Substitutions in a nanobody directed at a Marinobacter ACT domain-containing protein

The target is an ACT domain-containing protein from an unclassified Marinobacter: MSQPTAQEYQIDCQMTSEPAALERLCQVVRVRGFEVTDVNASLRDQQWRIALTVRGSRSVEMLRKQLEKLHTVERVIADAALRVTQRSA

The starting binder is a nanobody, numbered sequentially along its chain: QVQLQESGGGLVQAGSSLRLACAATGSISDLSSLGWYRQAPGKQRGMVAIINSDGLRLYADSVKGRFTISRDNAKNTVYLQMNSLKPEDTATYYCHALSATEDGYEITFPQYWGQGTQVTVSS

Backbone model:
């Protein structure tokens, strides 16, 4: 059975800045079958605002729900990445 | 069962460089990240730099452009090159490791810390 085509998604996350919070976030992404291809993190008012670009062929909604389970995560939004695979039109 | 051994701290003048090293030993095959945190008296321990198993590196804004994290995979050692040190870099620096262990369908994240090494930057 062929796998669905891997797609990129942008995940925006607000979370507390306790030790290991960012590391756990990234590891959950990896264990759930996605690759982190880019990360941008900023710290404001003792909260991380994290923008991840992830690539995978599994359900991004499943990933979003798994990320929300982390106690440090206050909000997670997952969208398809702005870049799509076609660009000649 | 991960043991972390830090080295390289000391007392230096502002503008100087230091290189911290942290060797990881023990059950290290499942480490998902290695990195550095620091804590100054009266402040919370804060992330300085991390490198994950995919080679992705992230830095605190206050150290970008001055500090560089790197990893020697053969030695399971992570380094923090600290250039252009400032008095506000004065802190205890802690090596940190995160593992990921499956326990049924849940994932657990054991953390490991080194004992800390003091970096003091005088003006």
């Amino acid at each position: 059975m062929s796998q669905p085509t891997a797609q990129e998604y942008q995940i925006d996350c607000q979370m507390t800045s306790e030790p290991a919070a960012l590391e756990r976030l990234c590891q959950v992404v990896r264990v759930r079958g996605f690759e982190v291809t880019d990360v941008n993190a900023s710290l404001r008012d003792q909260q991380w605002r994290i923008a991840l670009t992830v690539r995978g062929s599994r359900s991004v909604e499943m990933l979003r729900k798994q990320l929300e389970k982390l106690h440090t995560v206050e909000r997670v939004i997952a969208d398809a990445a702005l870049r799509v695979t076609q660009r000649s039109a | 069962q991960v043991q972390l051994q830090e080295s390289g701290g000391g007392l230096v003048q502002a503008g100087s460089s230091l290189r911290l090293a942290c060797a990881a030993t023990g059950s290290i095959s499942d480490l998902s990240s290695l990195g550095w945190y620091r804590q100054a008296p009266g402040k919370q321990r804060g992330m300085v730099a991390i490198i994950n198993s995919d080679g992705l590196r992230l830095y605190a804004d206050s150290v970008k452009g001055r500090f560089t994290i790197s990893r020697d995979n053969a030695k399971n050692t992570v380094y923090l090159q600290m250039n252009s040190l400032k008095p506000e870099d004065t802190a205890t620096y802690y090596c940190h490791a995160l593992s990921a262990t499956e326990d049924g369908y849940e994932i657990t994240f054991p953390q490991y810390w080194g004992q800390g090494t003091q970096v003091t930057v005088s003006s």

All structures here are computed rather than measured, so every effect on binding is a prediction.

(1) Modeling suggests that, upon p.Ser32Glu + p.Gln111Tyr, the binder loses much of its affinity. In the parent, meaning the best design so far, CDR1 Ser32 rests against target Gln27 and CDR3 Gln111 against target Ala20. Both replacements are larger and may crowd these helical sites, but the complex cannot be modeled reliably, so neither new contacts nor individual effects can be assigned. The starting design remains the parent.

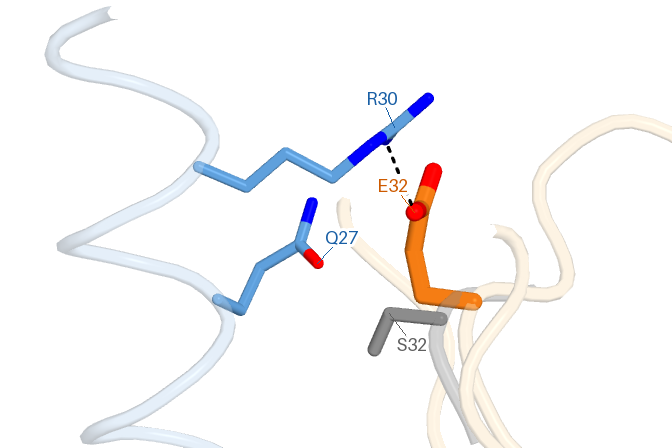
The site of p.Ser32Glu with target Gln27 and Arg30, showing the old side chain in gray, the new one in orange and target residues in blue. In every panel, a dashed line is a polar contact in that particular model; the discussion ignores those that don't recur across predictions.

(2) For p.Asn52Leu, predicted binding improves relative to the parent. Asn52 in CDR2 has no lasting contact with the target, whereas leucine lies against target Cys26 and Arg30. A nonpolar side chain plausibly suits the cysteine and the aliphatic stem of the arginine better than an amide does. This design becomes the parent.

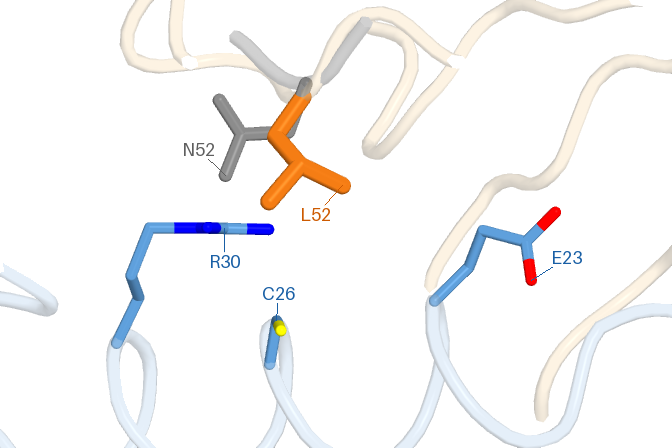
The p.Asn52Leu substitution beside target Glu23, Cys26 and Arg30.

(3) Applied to this parent, p.Leu58Ile + p.Leu98Phe yields a binder expected to be looser. Ile58 in CDR2 keeps the contacts with target Leu22 and Val39. In CDR3, Phe98 extends from target Glu23 and Arg24 to Ala20 and Gln27, and binder His96 gains a hydrogen bond to Glu23. However, binder Ser33 loses Glu23 and binder Phe109 loses Gln27, suggesting that the ring displaces its neighbors. The pair is discarded.

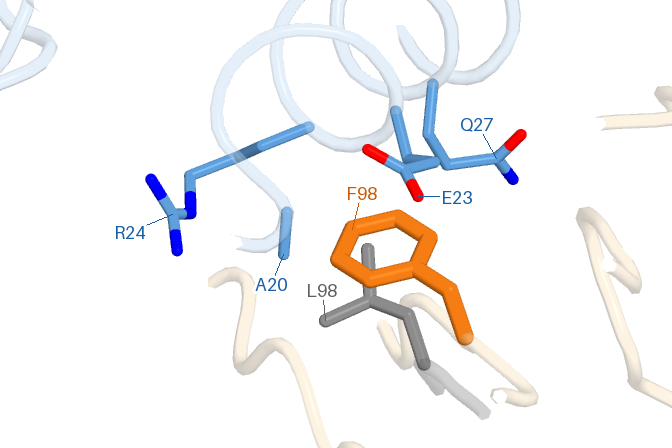
The p.Leu98Phe substitution with target Ala20, Glu23, Arg24 and Gln27.

(4) Checked in silico, p.Ser53Ile + p.Leu58Ile + p.Tyr105Asp looks like an upgrade. CDR2 position 53 exchanges a hydrogen bond to target Arg30 for nonpolar contact with it, and Ile58 again meets target Leu22 and Val39. CDR3 position 105 loses its backbone hydrogen bond to target Arg32. Binder His96 bonds to target Glu23 as binder Ser33 withdraws from it. Covering the arginine stem may help, though no substitution is isolated. All three are carried forward.

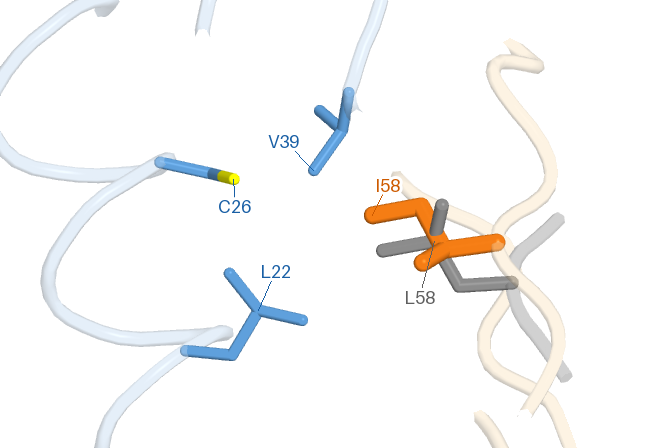
The p.Leu58Ile substitution near target Leu22, Cys26 and Val39.

(5) With p.Gln111Asp, modeling suggests that the binder retains its affinity. Gln111 only grazes target Pro19, Ala20 and Arg24, and the shorter aspartate grazes Ala20 alone, forming no salt bridge with the arginine. New contacts from binder Glu102 to target Val31 and binder Phe109 to target Leu70 bring no evident benefit. The parent is kept.

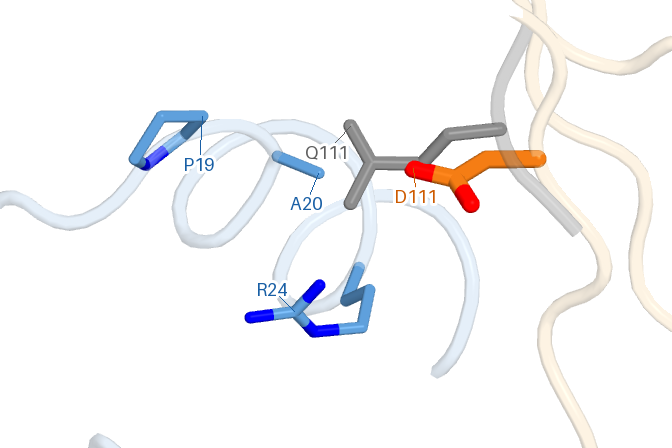
The p.Gln111Asp substitution near target Pro19, Ala20 and Arg24.

(6) For p.Ser33Tyr + p.Ile50Val + p.Phe109Thr, predicted binding deteriorates sharply. Tyr33 in CDR1 reaches target Glu23 and Gln27, but the shorter Val50 in CDR2 loses target Leu22. Thr109 hydrogen-bonds to target Arg24 in place of a ring that covered Arg24, Gln27 and Val28. Binder Ser32 and Ala100 also leave Gln27, and the His96 bond disappears. The new polar contacts apparently cannot repay the lost packing, and the design is rejected.

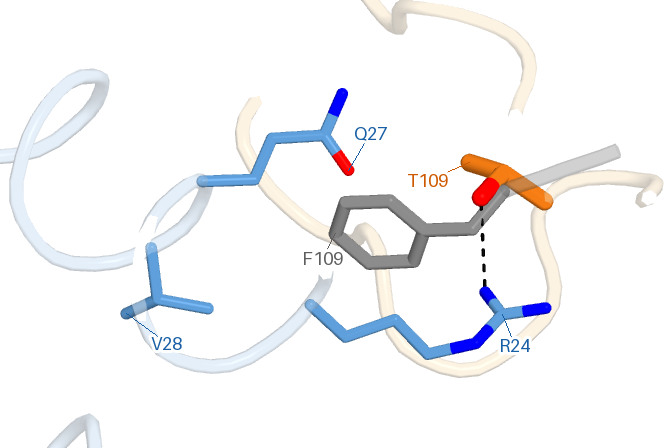
The p.Phe109Thr substitution with target Arg24, Gln27 and Val28.

(7) The pair p.Leu52Ala + p.Leu56Pro yields a binder predicted to be looser. Ala52 gives up target Cys26 and only brushes Arg30. Leu56, also in CDR2, lies along target Val36, Thr37 and Asp38, whereas proline meets Val36 and Val39. The smaller side chain at 52 probably undoes the earlier gain, and proline may also constrain the loop. Both leucines stay.

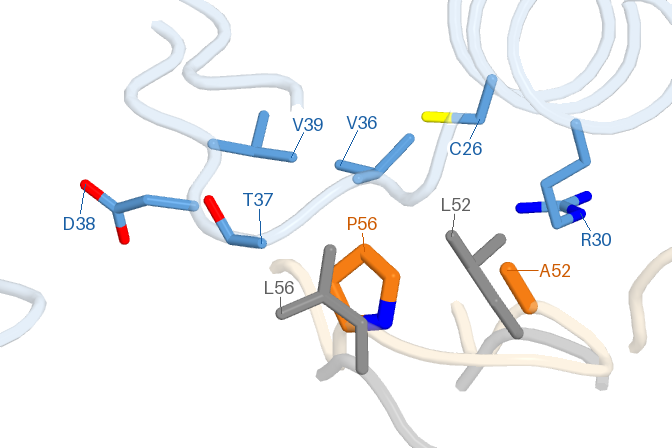
The p.Leu56Pro and p.Leu52Ala substitutions with target Cys26, Arg30, Val36, Thr37, Asp38 and Val39.

(8) In silico, p.Ser32Asp + p.Ile53Ser + p.Leu56Glu looks like a major downgrade. Asp32 keeps only a marginal contact with target Gln27, which binder Phe109 also loses, and Ser53 no longer engages target Arg30. Glu56 forms a salt bridge with Arg30 but abandons the strand around target Val36. An exposed ion pair seems poor compensation for so much nonpolar contact, and the parent is retained.

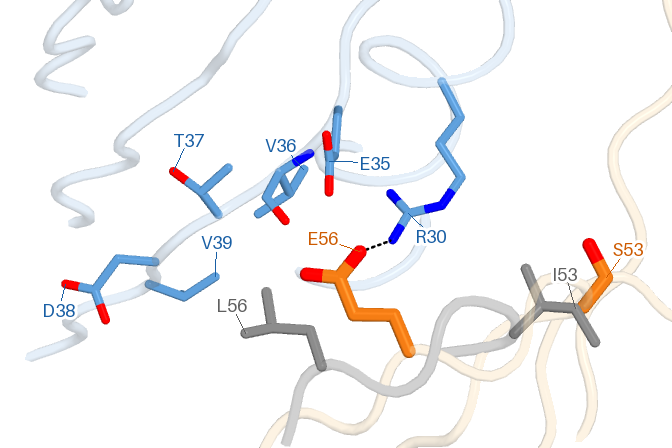
The p.Leu56Glu and p.Ile53Ser substitutions with target Arg30, Glu35, Val36, Thr37, Asp38 and Val39.

(9) Modeling suggests that p.Gln111Phe costs the binder affinity. The glutamine's light contacts with target Pro19, Ala20 and Arg24 vanish, and the ring finds no stable partner. Binder His96 also loses its hydrogen bond to target Glu23. Since aspartate is tolerated here, bulk or hydrophobicity is a likelier cause than the absence of the amide. Gln111 stays.

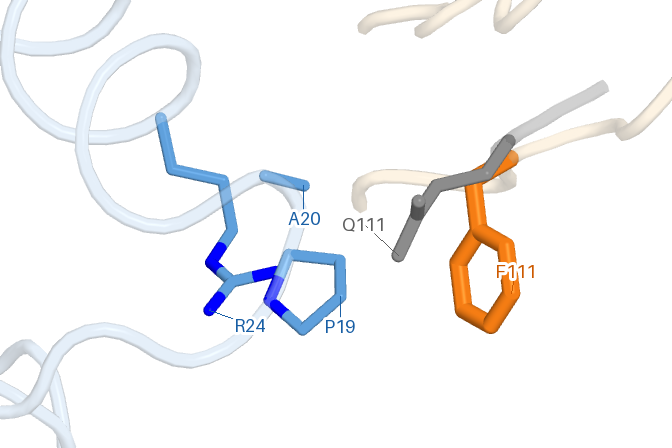
The p.Gln111Phe substitution near target Pro19, Ala20 and Arg24.

(10) For p.Ser32Ala + p.Pro110Ala, computed binding improves on the parent. Ala32 meets target Gln27 as serine does, and CDR3 position 110 has no persistent target contact in either form. The gains lie elsewhere, with binder Ser33 on target Glu23, binder Glu102 on target Val31, and a backbone hydrogen bond from binder Asp105 to target Arg32. Removing the proline may let CDR3 settle more closely. This design becomes the parent.

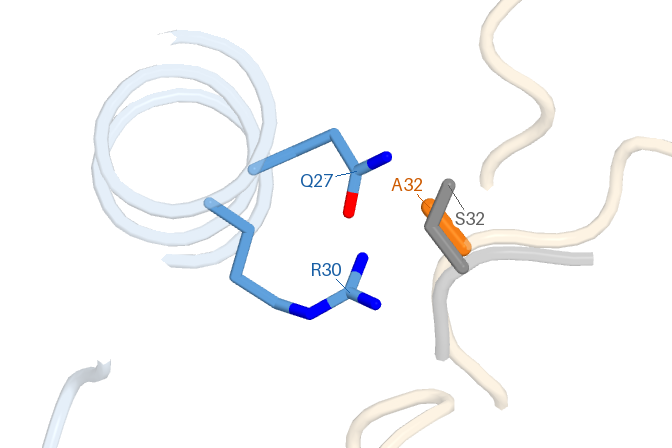
The p.Ser32Ala substitution beside target Gln27 and Arg30.

(11) Introducing p.Asp105His yields a binder predicted to be equivalent to the parent. Both residues make a backbone hydrogen bond to target Arg32. Such a bond need not depend on the binder's side chain, which may explain why removing a negative charge near an arginine matters so little. Asp105 is kept.

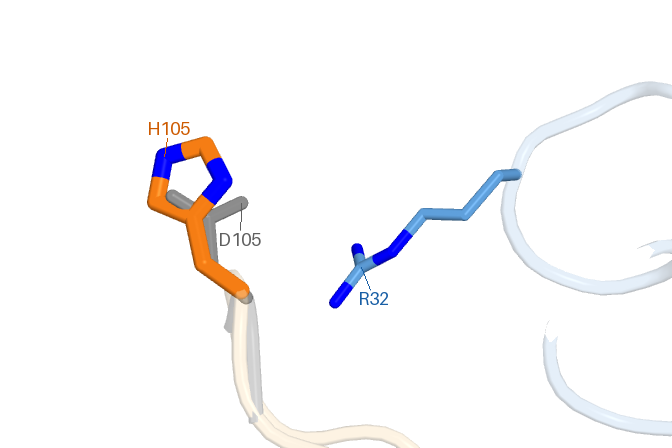
The p.Asp105His substitution beside target Arg32.

(12) Checked computationally, p.Leu56Gly + p.Ile58Val + p.Phe109Val looks like a severe downgrade. Gly56 loses target Val36, although Val58 still reaches target Leu22 and Val39. Val109 only skims target Arg24, where phenylalanine covers both Arg24 and Gln27. Binder Gln111 gains target Ala20, but the Ala32 contact and the Asp105 bond are lost. Shrinking three side chains together probably leaves the interface underfilled, and none is retained.

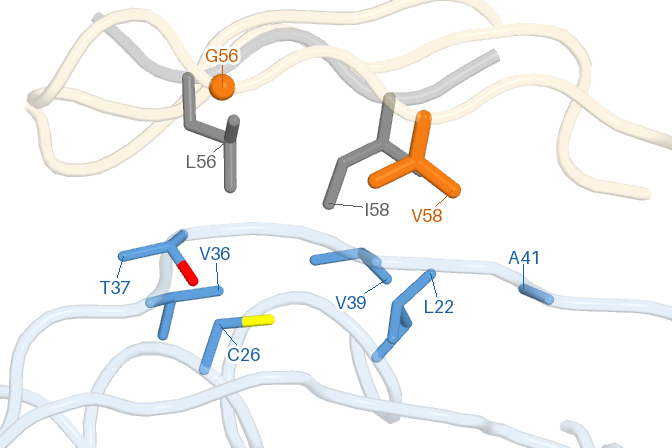
The p.Ile58Val and p.Leu56Gly substitutions with target Leu22, Cys26, Val36, Thr37, Val39 and Ala41.

(13) Upon the reversion p.Ala32Ser, the binder retains its modeled affinity. Either small residue rests against target Gln27, so the hydroxyl appears to matter little. By inference, the improvement in design 10 owes more to p.Pro110Ala, which is still present. The parent keeps Ala32.

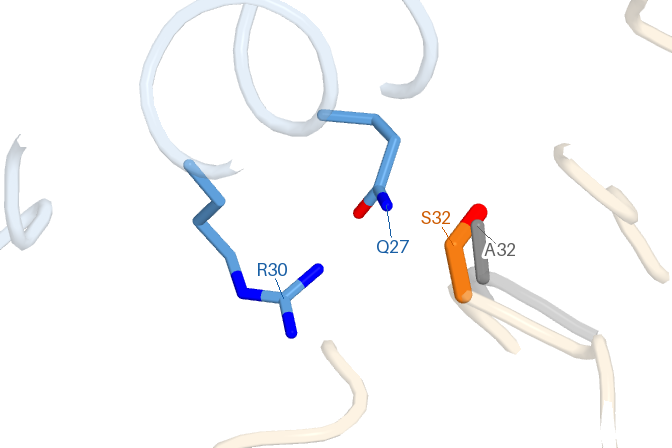
The p.Ala32Ser substitution beside target Gln27 and Arg30.

(14) For p.Ser33Asn + p.Leu52Thr + p.Glu102Asp, predicted binding deteriorates. Asn33 adds target Gln27 to its Glu23 contact, and Asp102 in CDR3 keeps target Val31 while forming a salt bridge with Arg32. Binder His96, Leu98 and Ile107 also gain contacts. Against this, Thr52 loses target Cys26 and binder Phe109 loses Gln27. As in design 7, a smaller residue at 52 is a plausible cause, though not an isolated one. The parent stands.

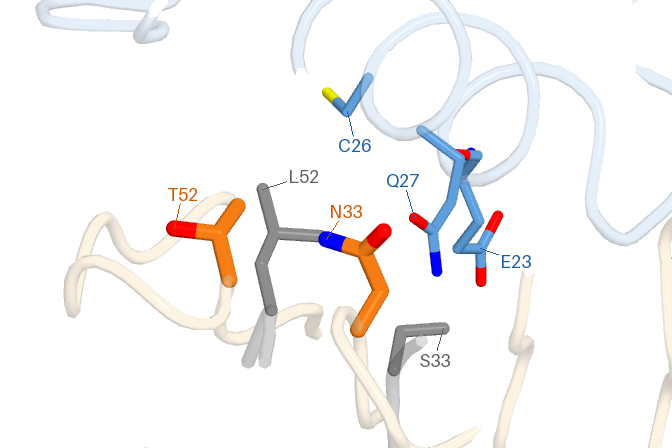
The p.Ser33Asn and p.Leu52Thr substitutions with target Glu23, Cys26 and Gln27.

(15) The combination p.Leu52Phe + p.Ile53Leu yields a binder expected to match the parent. Phe52 keeps target Cys26 and extends to Glu23 and Arg30, while Leu53 loses Arg30. Binder Asp54 now lies against that arginine, and binder Ser33 leaves Glu23. Position 52 thus seems to accept a larger hydrophobic residue, with gains and losses perhaps canceling. Neither substitution is adopted.

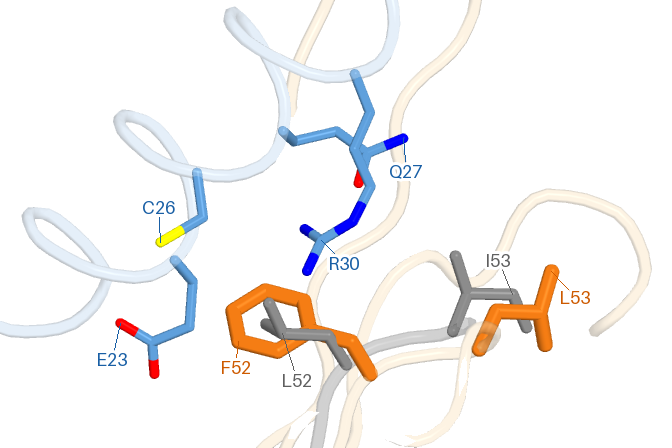
The p.Leu52Phe and p.Ile53Leu substitutions with target Glu23, Cys26, Gln27 and Arg30.

(16) In silico, p.Ala100Gln + p.Glu102Ile + p.Ile107Glu, all in CDR3, looks neutral. Gln100 hydrogen-bonds to target Gln27, where alanine simply rests against it. Ile102 loses target Val31, and Glu107 loses both Val28 and Val31. Binder Gln111 gains target Ala20, but the salt bridge from binder Asp54 to target Arg30 and the Asp105 bond disappear. The contacts do not readily explain why so many losses are tolerated. The parent is unchanged.

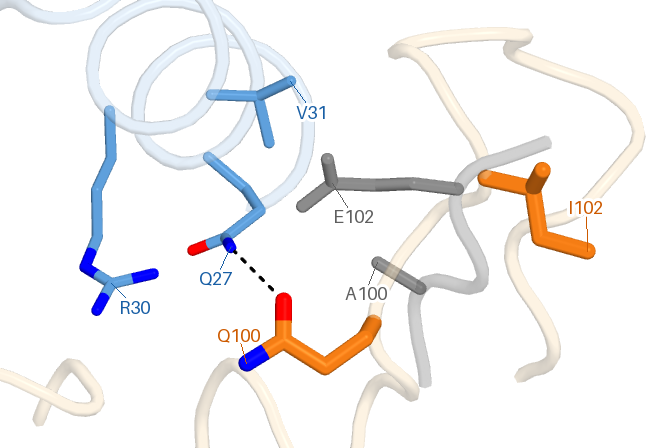
The p.Ala100Gln and p.Glu102Ile substitutions with target Gln27, Arg30 and Val31.

(17) Modeling suggests that, upon p.Ile50His + p.Glu102Phe + p.Gln111Tyr, the binder loses a great deal of affinity. His50 hydrogen-bonds to target Glu23 but gives up Leu22. Phe102 keeps target Val31, and Tyr111 meets target Ala20 and hydrogen-bonds to Arg24. The loss of Leu22 recalls design 6, and the ring at 111 recalls designs 1 and 9, so either could contribute. The design is rejected.

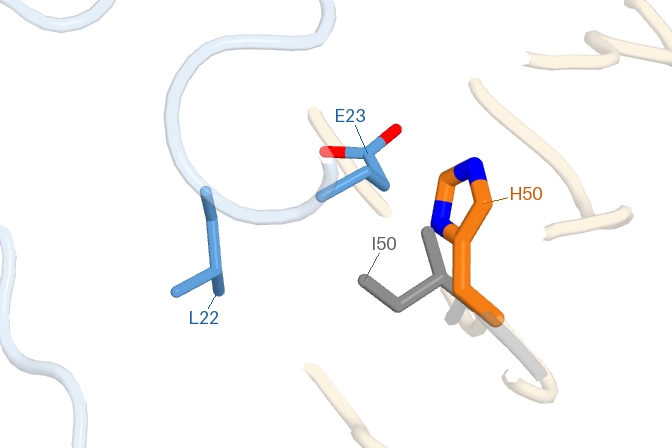
The p.Ile50His substitution beside target Leu22 and Glu23.

(18) For p.Ile107Trp, predicted binding falls below that of the parent. Isoleucine contacts target Val28 and Val31, whereas tryptophan keeps only Val31. Binder Glu102 also loses Val31, while binder Gln111 gains target Ala20. Because design 16 tolerates losing these valine contacts, the indole's bulk may be the greater problem. Ile107 stays.

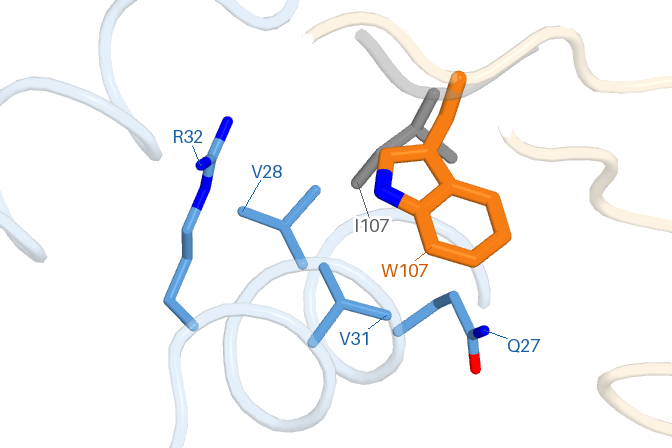
The p.Ile107Trp substitution with target Gln27, Val28, Val31 and Arg32.

The best design overall is design 10, which carries p.Ser32Ala + p.Asn52Leu + p.Ser53Ile + p.Leu58Ile + p.Tyr105Asp + p.Pro110Ala. It is predicted to bind far better than the starting nanobody, and its interface is modeled with confidence.

Its sequence is: QVQLQESGGGLVQAGSSLRLACAATGSISDLASLGWYRQAPGKQRGMVAIILIDGLRIYADSVKGRFTISRDNAKNTVYLQMNSLKPEDTATYYCHALSATEDGDEITFAQYWGQGTQVTVSS

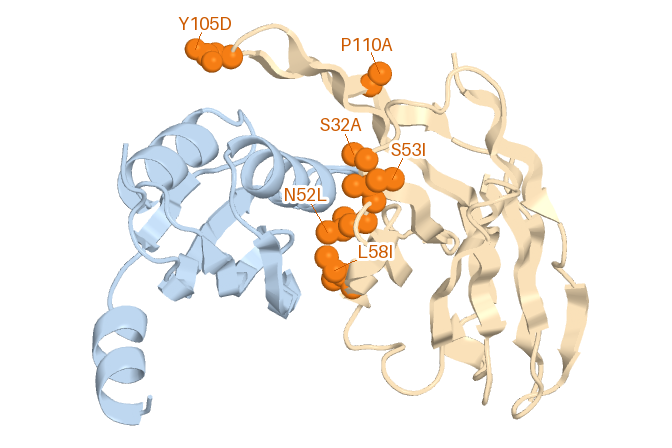
The final complex, with the target in pale blue, the binder in pale orange and side chains that differ from the start as orange spheres.

The predictions favor a binder that covers the target helix from Leu22 to Arg32, and the adjacent strand, with mostly nonpolar side chains. In CDR2, this means Ile50 against target Leu22, a large hydrophobic residue at 52 against Cys26, Ile53 along Arg30, Leu56 on Val36, and Ile58 on Leu22 and Val39. In CDR3, the models favor Leu98 over target Glu23 and Arg24, Phe109 over Arg24 and Gln27, and alanine rather than proline at 110. Binder position 32 is best kept small, as serine or alanine, while 105 accepts aspartate or histidine. Framework Tyr37, Met47 and Trp113 engage target Pro19, Ala20, Glu23 and Trp48 but are never varied, so their importance is untested.

The predictions disfavor aromatic rings at binder positions 98, 107 and 111, acidic residues at 32, and smaller or polar replacements at 50, 52, 56 and 109. Much of this evidence comes from combined substitutions, with the effects of Leu52, Trp107 and Phe111 seen most directly. Across these designs, a new hydrogen bond or salt bridge is not predicted to improve binding when it comes at the expense of nonpolar packing.